# Mutations at the interface between a minibinder and YbjQ

The target is the UPF0145 protein YbjQ from Salmonella enteritidis PT4.

Target sequence: MQFSTTPTLEGQSIVEYCGVVTGEAILGANIFRDFFAGIRDIVGGRSGAYEKELRKAREIAFQELGEQAKALGADAVVGIDIDYETVGKDGSMLMVSVSGTAVKTRR

Starting binder sequence: HEFSEEDYEMLDQLYEVLQMLFGPDGSPESQRLVPALFQALRAEFKKMSKAERKEARELVRAALKVLRQ

All structures and binding outcomes described here are computed predictions, and none has been measured.

## A40M, L41V and L59F

The binder mutant carrying A40M and L41V in helix 2 and L59F in helix 3 comes out behind the starting design in the prediction. Originally, binder A40 lies against target I31 and S92, binder L41 against target F32 and F35, and binder L59 against target F36, I39 and R40. Methionine may crowd a site sized for alanine, but the mutant has no reliable modelled placement to confirm this. The starting design remains the reference, the best design so far and the basis of the next mutant.

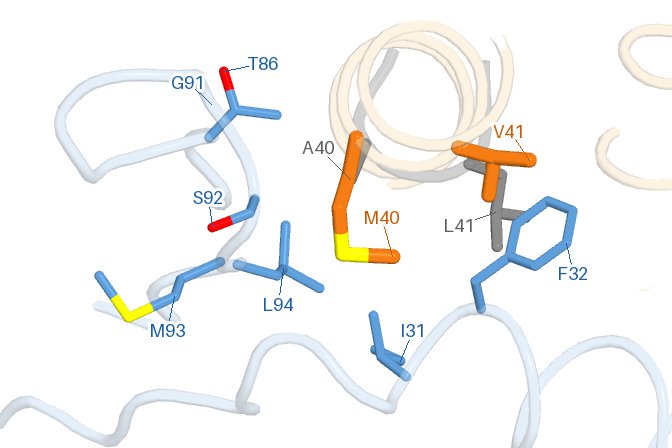
Binder mutations A40M and L41V near target I31, F32 and S92, with old side chains in gray, new ones in orange and target residues in blue. Here and below, any dashes link polar atoms that lie close in one sampled model; some don't hold up in repeat predictions, and the text doesn't count them.

## V17Y, L33T and A43Y

With V17Y in helix 1 and L33T and A43Y in helix 2, predicted binding is weaker. In the reference, binder V17 grazes target F35 and I39, binder L33 rests on target L54 and Y84, and binder A43 meets target S92. Threonine offers less hydrophobic surface than leucine, and the tyrosines need extra room. Either could matter, but the new complex is too uncertain to interpret.

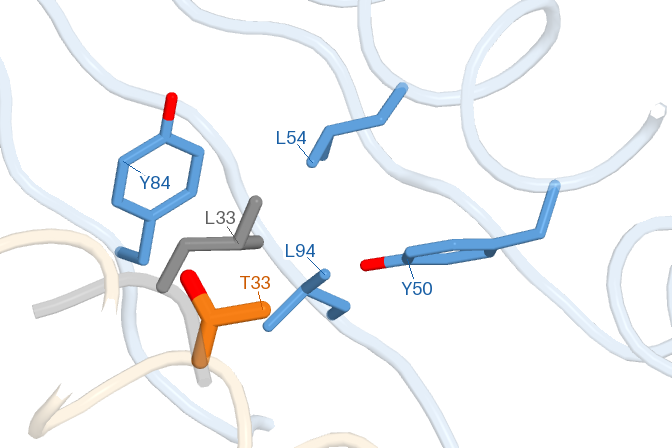
Binder mutation L33T beside target Y50, L54, Y84 and L94.

## A36W, L37W and L59I

Combining A36W and L37W in helix 2 with L59I in helix 3 gives a predicted loss. Binder A36 originally touches target Y84, while binder L37 fits against target I31 and Y50. Adjacent tryptophans may be too bulky here, although without a dependable structure their effect cannot be separated from that of the isoleucine. The reference stands.

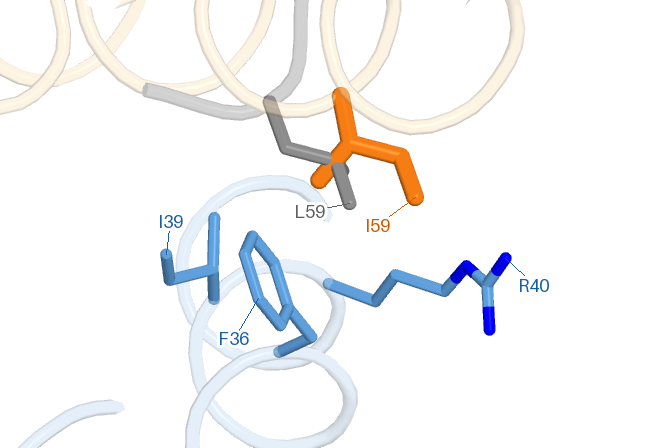
Binder mutation L59I with target F36, I39 and R40.

## A36N and L41H

The helix 2 pair A36N and L41H leaves predicted binding about the same. Where alanine only touched target Y84, binder N36 hydrogen-bonds to the backbone of target strand residues Y84 and T86. Binder H41 keeps leucine's contacts with target F32 and F35 and adds a hydrogen bond to target Y50.

Meanwhile, target D81 loses its salt bridge to binder R32 and lies near the similarly charged binder E29. That cost may offset the new bonds. The pair is not kept.

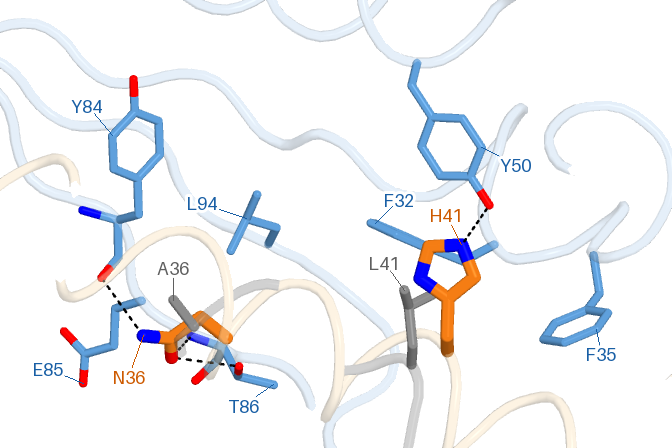
Binder mutations A36N and L41H among target F32, F35, Y50, Y84 and T86.

## P24A, L41N and F45Y

The predicted effect of P24A in a loop, with L41N and F45Y in helix 2, is negative. Binder P24 has no lasting target contact, whereas binder L41 and F45 both lean on target F32. A small, polar asparagine plausibly covers this aromatic patch poorly, and removing proline could loosen the loop. No trustworthy arrangement emerges to settle the cause, and the mutations are dropped.

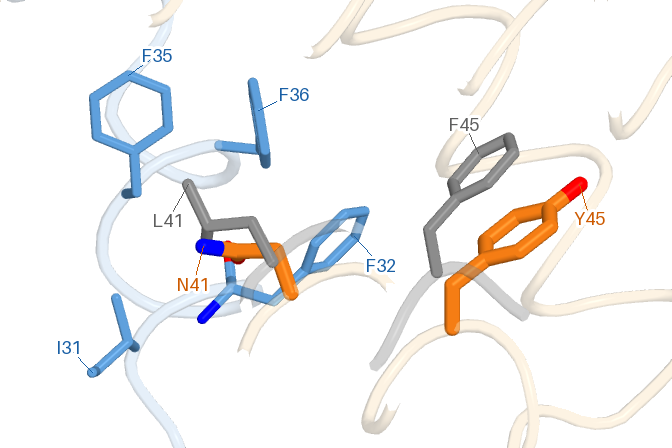
Binder mutations L41N and F45Y near target I31, F32, F35 and F36.

## R32K, A36N and A40N

Together, R32K, A36N and A40N in helix 2 fall behind in the prediction. The reference has binder R32 paired with target D81 and hydrogen-bonded to the backbone of target I82. The mutant cannot be placed with confidence, so the fate of these contacts is unknown. Since A36N was tolerated earlier, suspicion falls on the lysine or on enlarging binder A40, which sits against target I31 and S92.

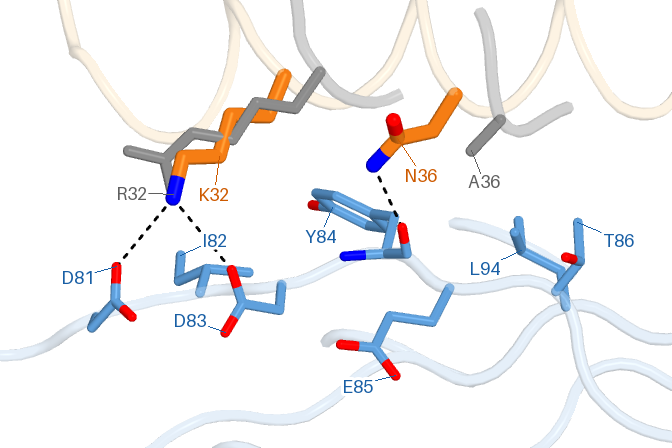
Binder mutations R32K and A36N along target residues D81 to T86.

## L41H and A62Y

L41H in helix 2 and A62Y in helix 3 bring a large predicted gain. Binder H41 retains target F32 and F35, reaches target F36 and Y50, and hydrogen-bonds to that tyrosine. A flat ring with polar nitrogens suits an aromatic cluster that includes a hydroxyl group. Binder Y62 lies against target R40, whereas alanine touched target V43.

L41H gave no net benefit alongside A36N, so histidine alone cannot be credited. Both mutations enter the new reference.

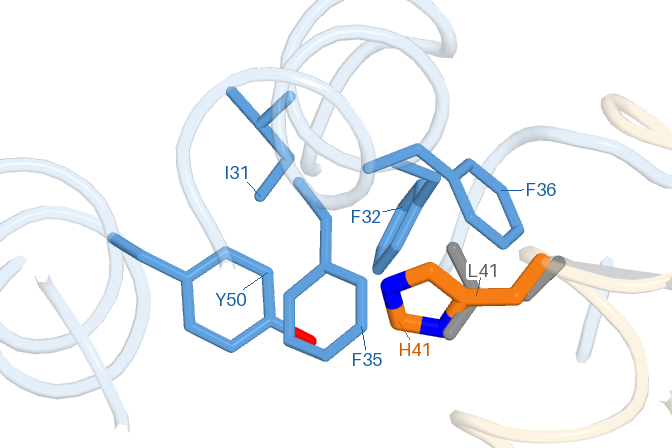
Binder mutation L41H amid target F32, F35, F36 and Y50.

## A36N and L37M

Adding A36N and L37M to helix 2 makes little difference to the prediction. Binder N36 again bonds to the backbone of target Y84 and T86, and binder residue 37 trades target F32 and L54 for Y50. However, binder R32 lets go of target D81 and I82. This repeated loss of the salt bridge suggests that binder N36 and R32 do not readily engage the strand together. The reference is unchanged.

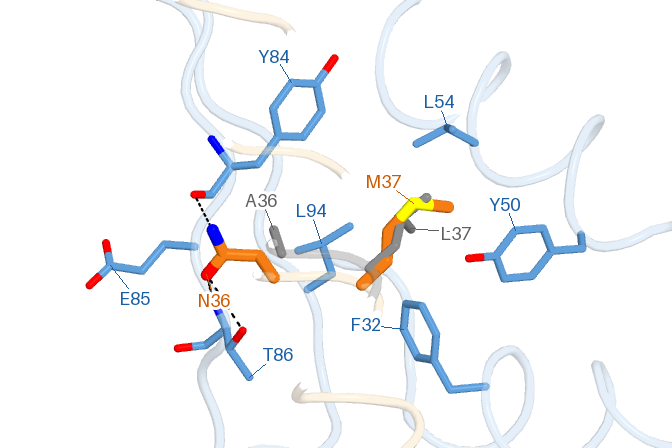
Binder mutations A36N and L37M with target F32, Y50, L54, Y84 and T86.

## H41A and Y62A

Predicted binding is far weaker with H41A in helix 2 and Y62A in helix 3. A methyl group can reproduce neither histidine's broad contact with the target's aromatic cluster nor its bond to target Y50, and the ring that met target R40 is also gone. No credible complex is obtained. This discarded mutant differs from the starting design only by alanine in place of leucine at position 41, which suggests that the site needs bulk.

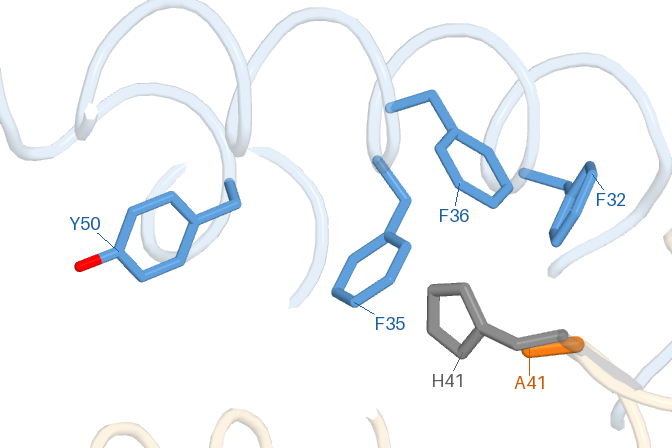
Binder mutation H41A facing target F32, F35, F36 and Y50.

## H1P and Y62A

H1P at the binder's amino terminus and Y62A in helix 3 produce a predicted loss. Position 1 makes no persistent target contact in either form. Binder residue 62 gives up target R40 and returns to target V43, while helix 1 loses contacts with target F35, F36 and E51. Y62A is therefore the likelier cause, and the reference keeps its tyrosine.

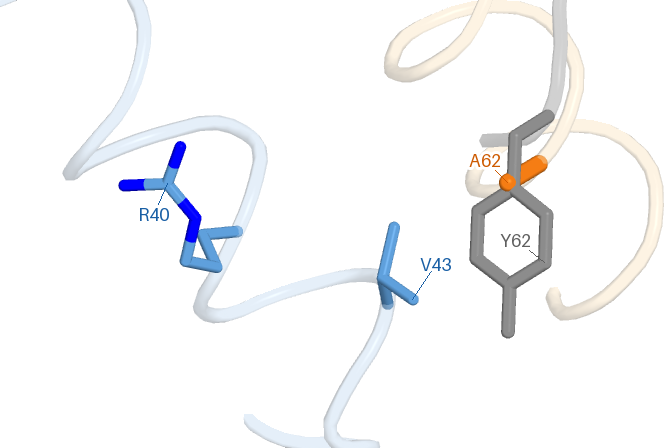
Binder mutation Y62A beside target R40 and V43.

## R32K, H41L and Y62A

A mutant with R32K and H41L in helix 2 and Y62A in helix 3 comes out behind in the prediction. Binder K32 forms salt bridges with target D81 and D83, so lysine appears compatible with the acidic strand. Binder L41, however, lacks histidine's contacts with target F36 and Y50, and binder A62 only brushes target V43. These reversions probably account for the loss, and nothing is carried forward.

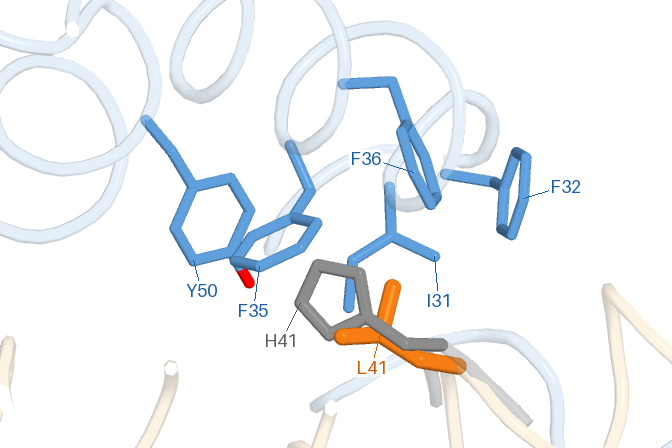
Binder mutation H41L with target F32, F35, F36 and Y50.

## R32K, A36N and L59N

With R32K and A36N in helix 2 and L59N in helix 3, the design comes out far ahead in the prediction. Binder K32 pairs with target D83 in place of D81, while binder N36 bonds to the backbone of target Y84 and T86. A salt bridge now coexists with these strand bonds, as it did not with arginine.

Binder N59 replaces leucine's packing against target I39 and R40 with hydrogen bonds to target R40 and the backbone of target F36. Either region could drive the gain, and all three mutations join the reference. The earlier loss with R32K, A36N and A40N now points more toward A40N, though that mutant also lacked L59N.

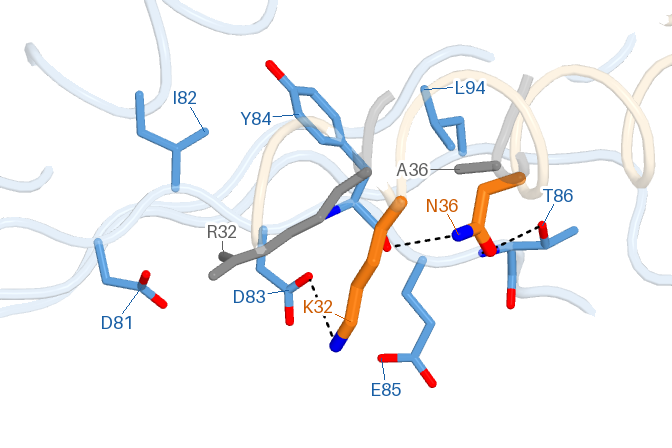
Binder mutations A36N and R32K beside target D81, D83, Y84 and T86.

## K32N, E52D and Y62T

K32N in helix 2, with E52D and Y62T in helix 3, is predicted to be about level with the reference, which is retained. Binder N32 exchanges the salt bridge for hydrogen bonds to target D83 and the backbone of target Y84. Binder D52 preserves glutamate's pairing with target R33, and binder T62 still touches target R40. Each position keeps its partner, which may explain why such different side chains are tolerated.

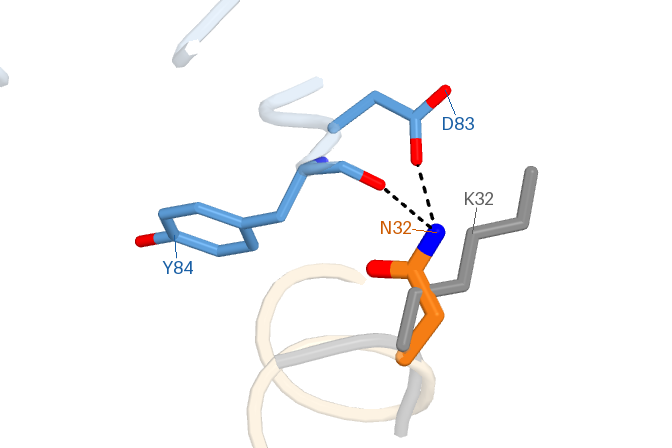
Binder mutation K32N next to target D83 and Y84.

## E44W and K47W

For E44W and K47W, toward the end of helix 2, the predicted effect is negative. In the reference, binder E44 forms a salt bridge with target R33, and binder K47 with target D90. Binder W44 covers the same target residues as glutamate, but binder W47 hardly reaches its partner, and both charge pairs disappear. Added bulk seems a poor substitute for complementary charge here, and the tryptophans are not kept.

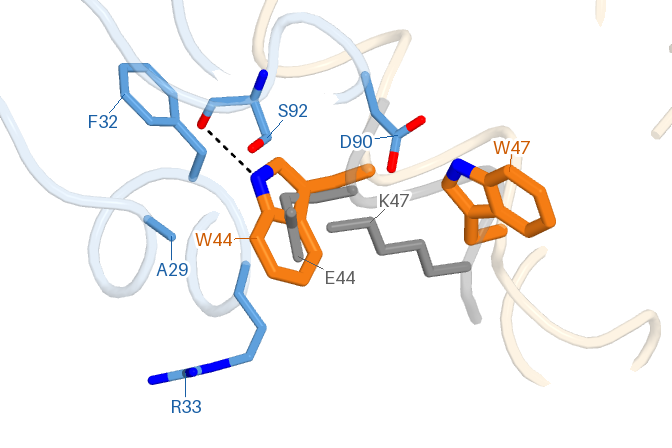
Binder mutations E44W and K47W near target R33, D90 and S92.

## N36A and H41L

The helix 2 reversions N36A and H41L weaken predicted binding. Binder A36 still touches target Y84 but loses the hydrogen bonds to the strand. Binder L41 stays against target F32, F35 and F36 without bonding to target Y50. Much of the packing survives, so the polar contacts probably matter, although each position's share is unresolved. The reference holds.

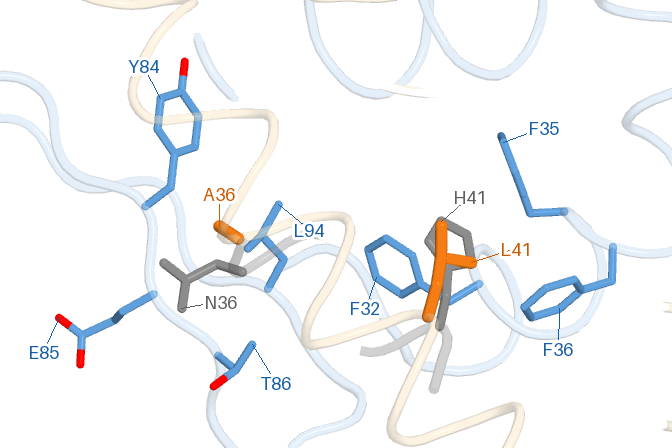
Binder mutations H41L and N36A with target F32, F35, F36, Y84 and T86.

## L37M, F38Y and F45Y

Predicted binding is stronger with L37M, F38Y and F45Y, all in helix 2. The flexible binder M37 meets target Y50, where leucine met target F32. Binder Y45 rests on target F36 just as phenylalanine did, and binder residue 38 has no stable target contact before or after. These contacts do not clearly explain the gain, particularly as L37M was part of an earlier neutral mutant. All three mutations are carried forward.

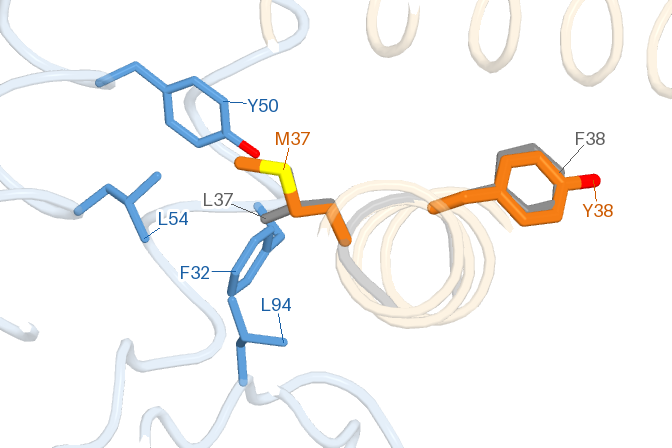
Binder mutations L37M and F38Y with target F32, Y50, L54 and L94.

## The resulting design

The best design overall carries R32K, A36N, L37M, F38Y, L41H, F45Y, L59N and A62Y, and its predicted binding is far stronger than that of the start.

Final binder sequence: HEFSEEDYEMLDQLYEVLQMLFGPDGSPESQKLVPNMYQAHRAEYKKMSKAERKEARENVRYALKVLRQ

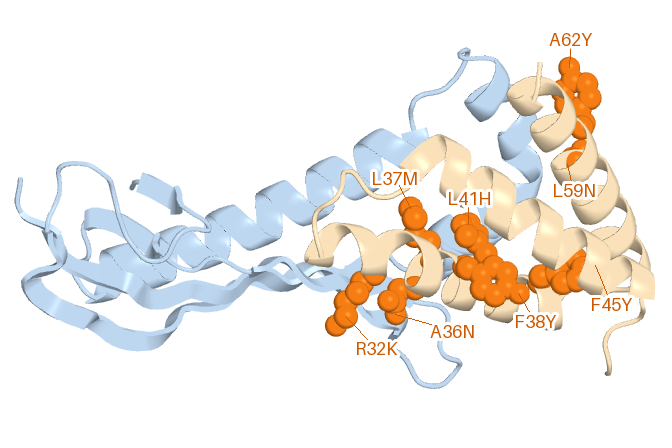
The whole final complex, with the target in pale blue, the binder in pale orange and side chains that differ from the start as orange spheres.

## What YbjQ wants from a binder

The predictions favor hydrophobic cover for target F32, F35 and F36, supplied by binder residues such as L14, L18, Y45 and V60. Within this patch, binder position 41 does best as a histidine that also bonds to target Y50. Leucine is workable, whereas alanine, valine and asparagine appear only in mutants with predicted losses.

Along the target strand, the favored combination is binder N36, bonding to the backbone, with lysine or possibly asparagine at position 32 engaging target D83. In helix 3, it is asparagine at 59 and a side chain at 62 that reaches target R40, such as tyrosine or threonine. Binder E44 and K47, with an acidic residue at 52, complement the charges of target R33 and D90.

The predictions argue against replacing binder E44 and K47 with tryptophans and, more tentatively, against enlarging binder A40, shortening binder L33 or placing tryptophans at 36 and 37. Because the mutations come in groups, these preferences are best supported as combinations that keep the hydrophobic patch covered while adding hydrogen bonds around it.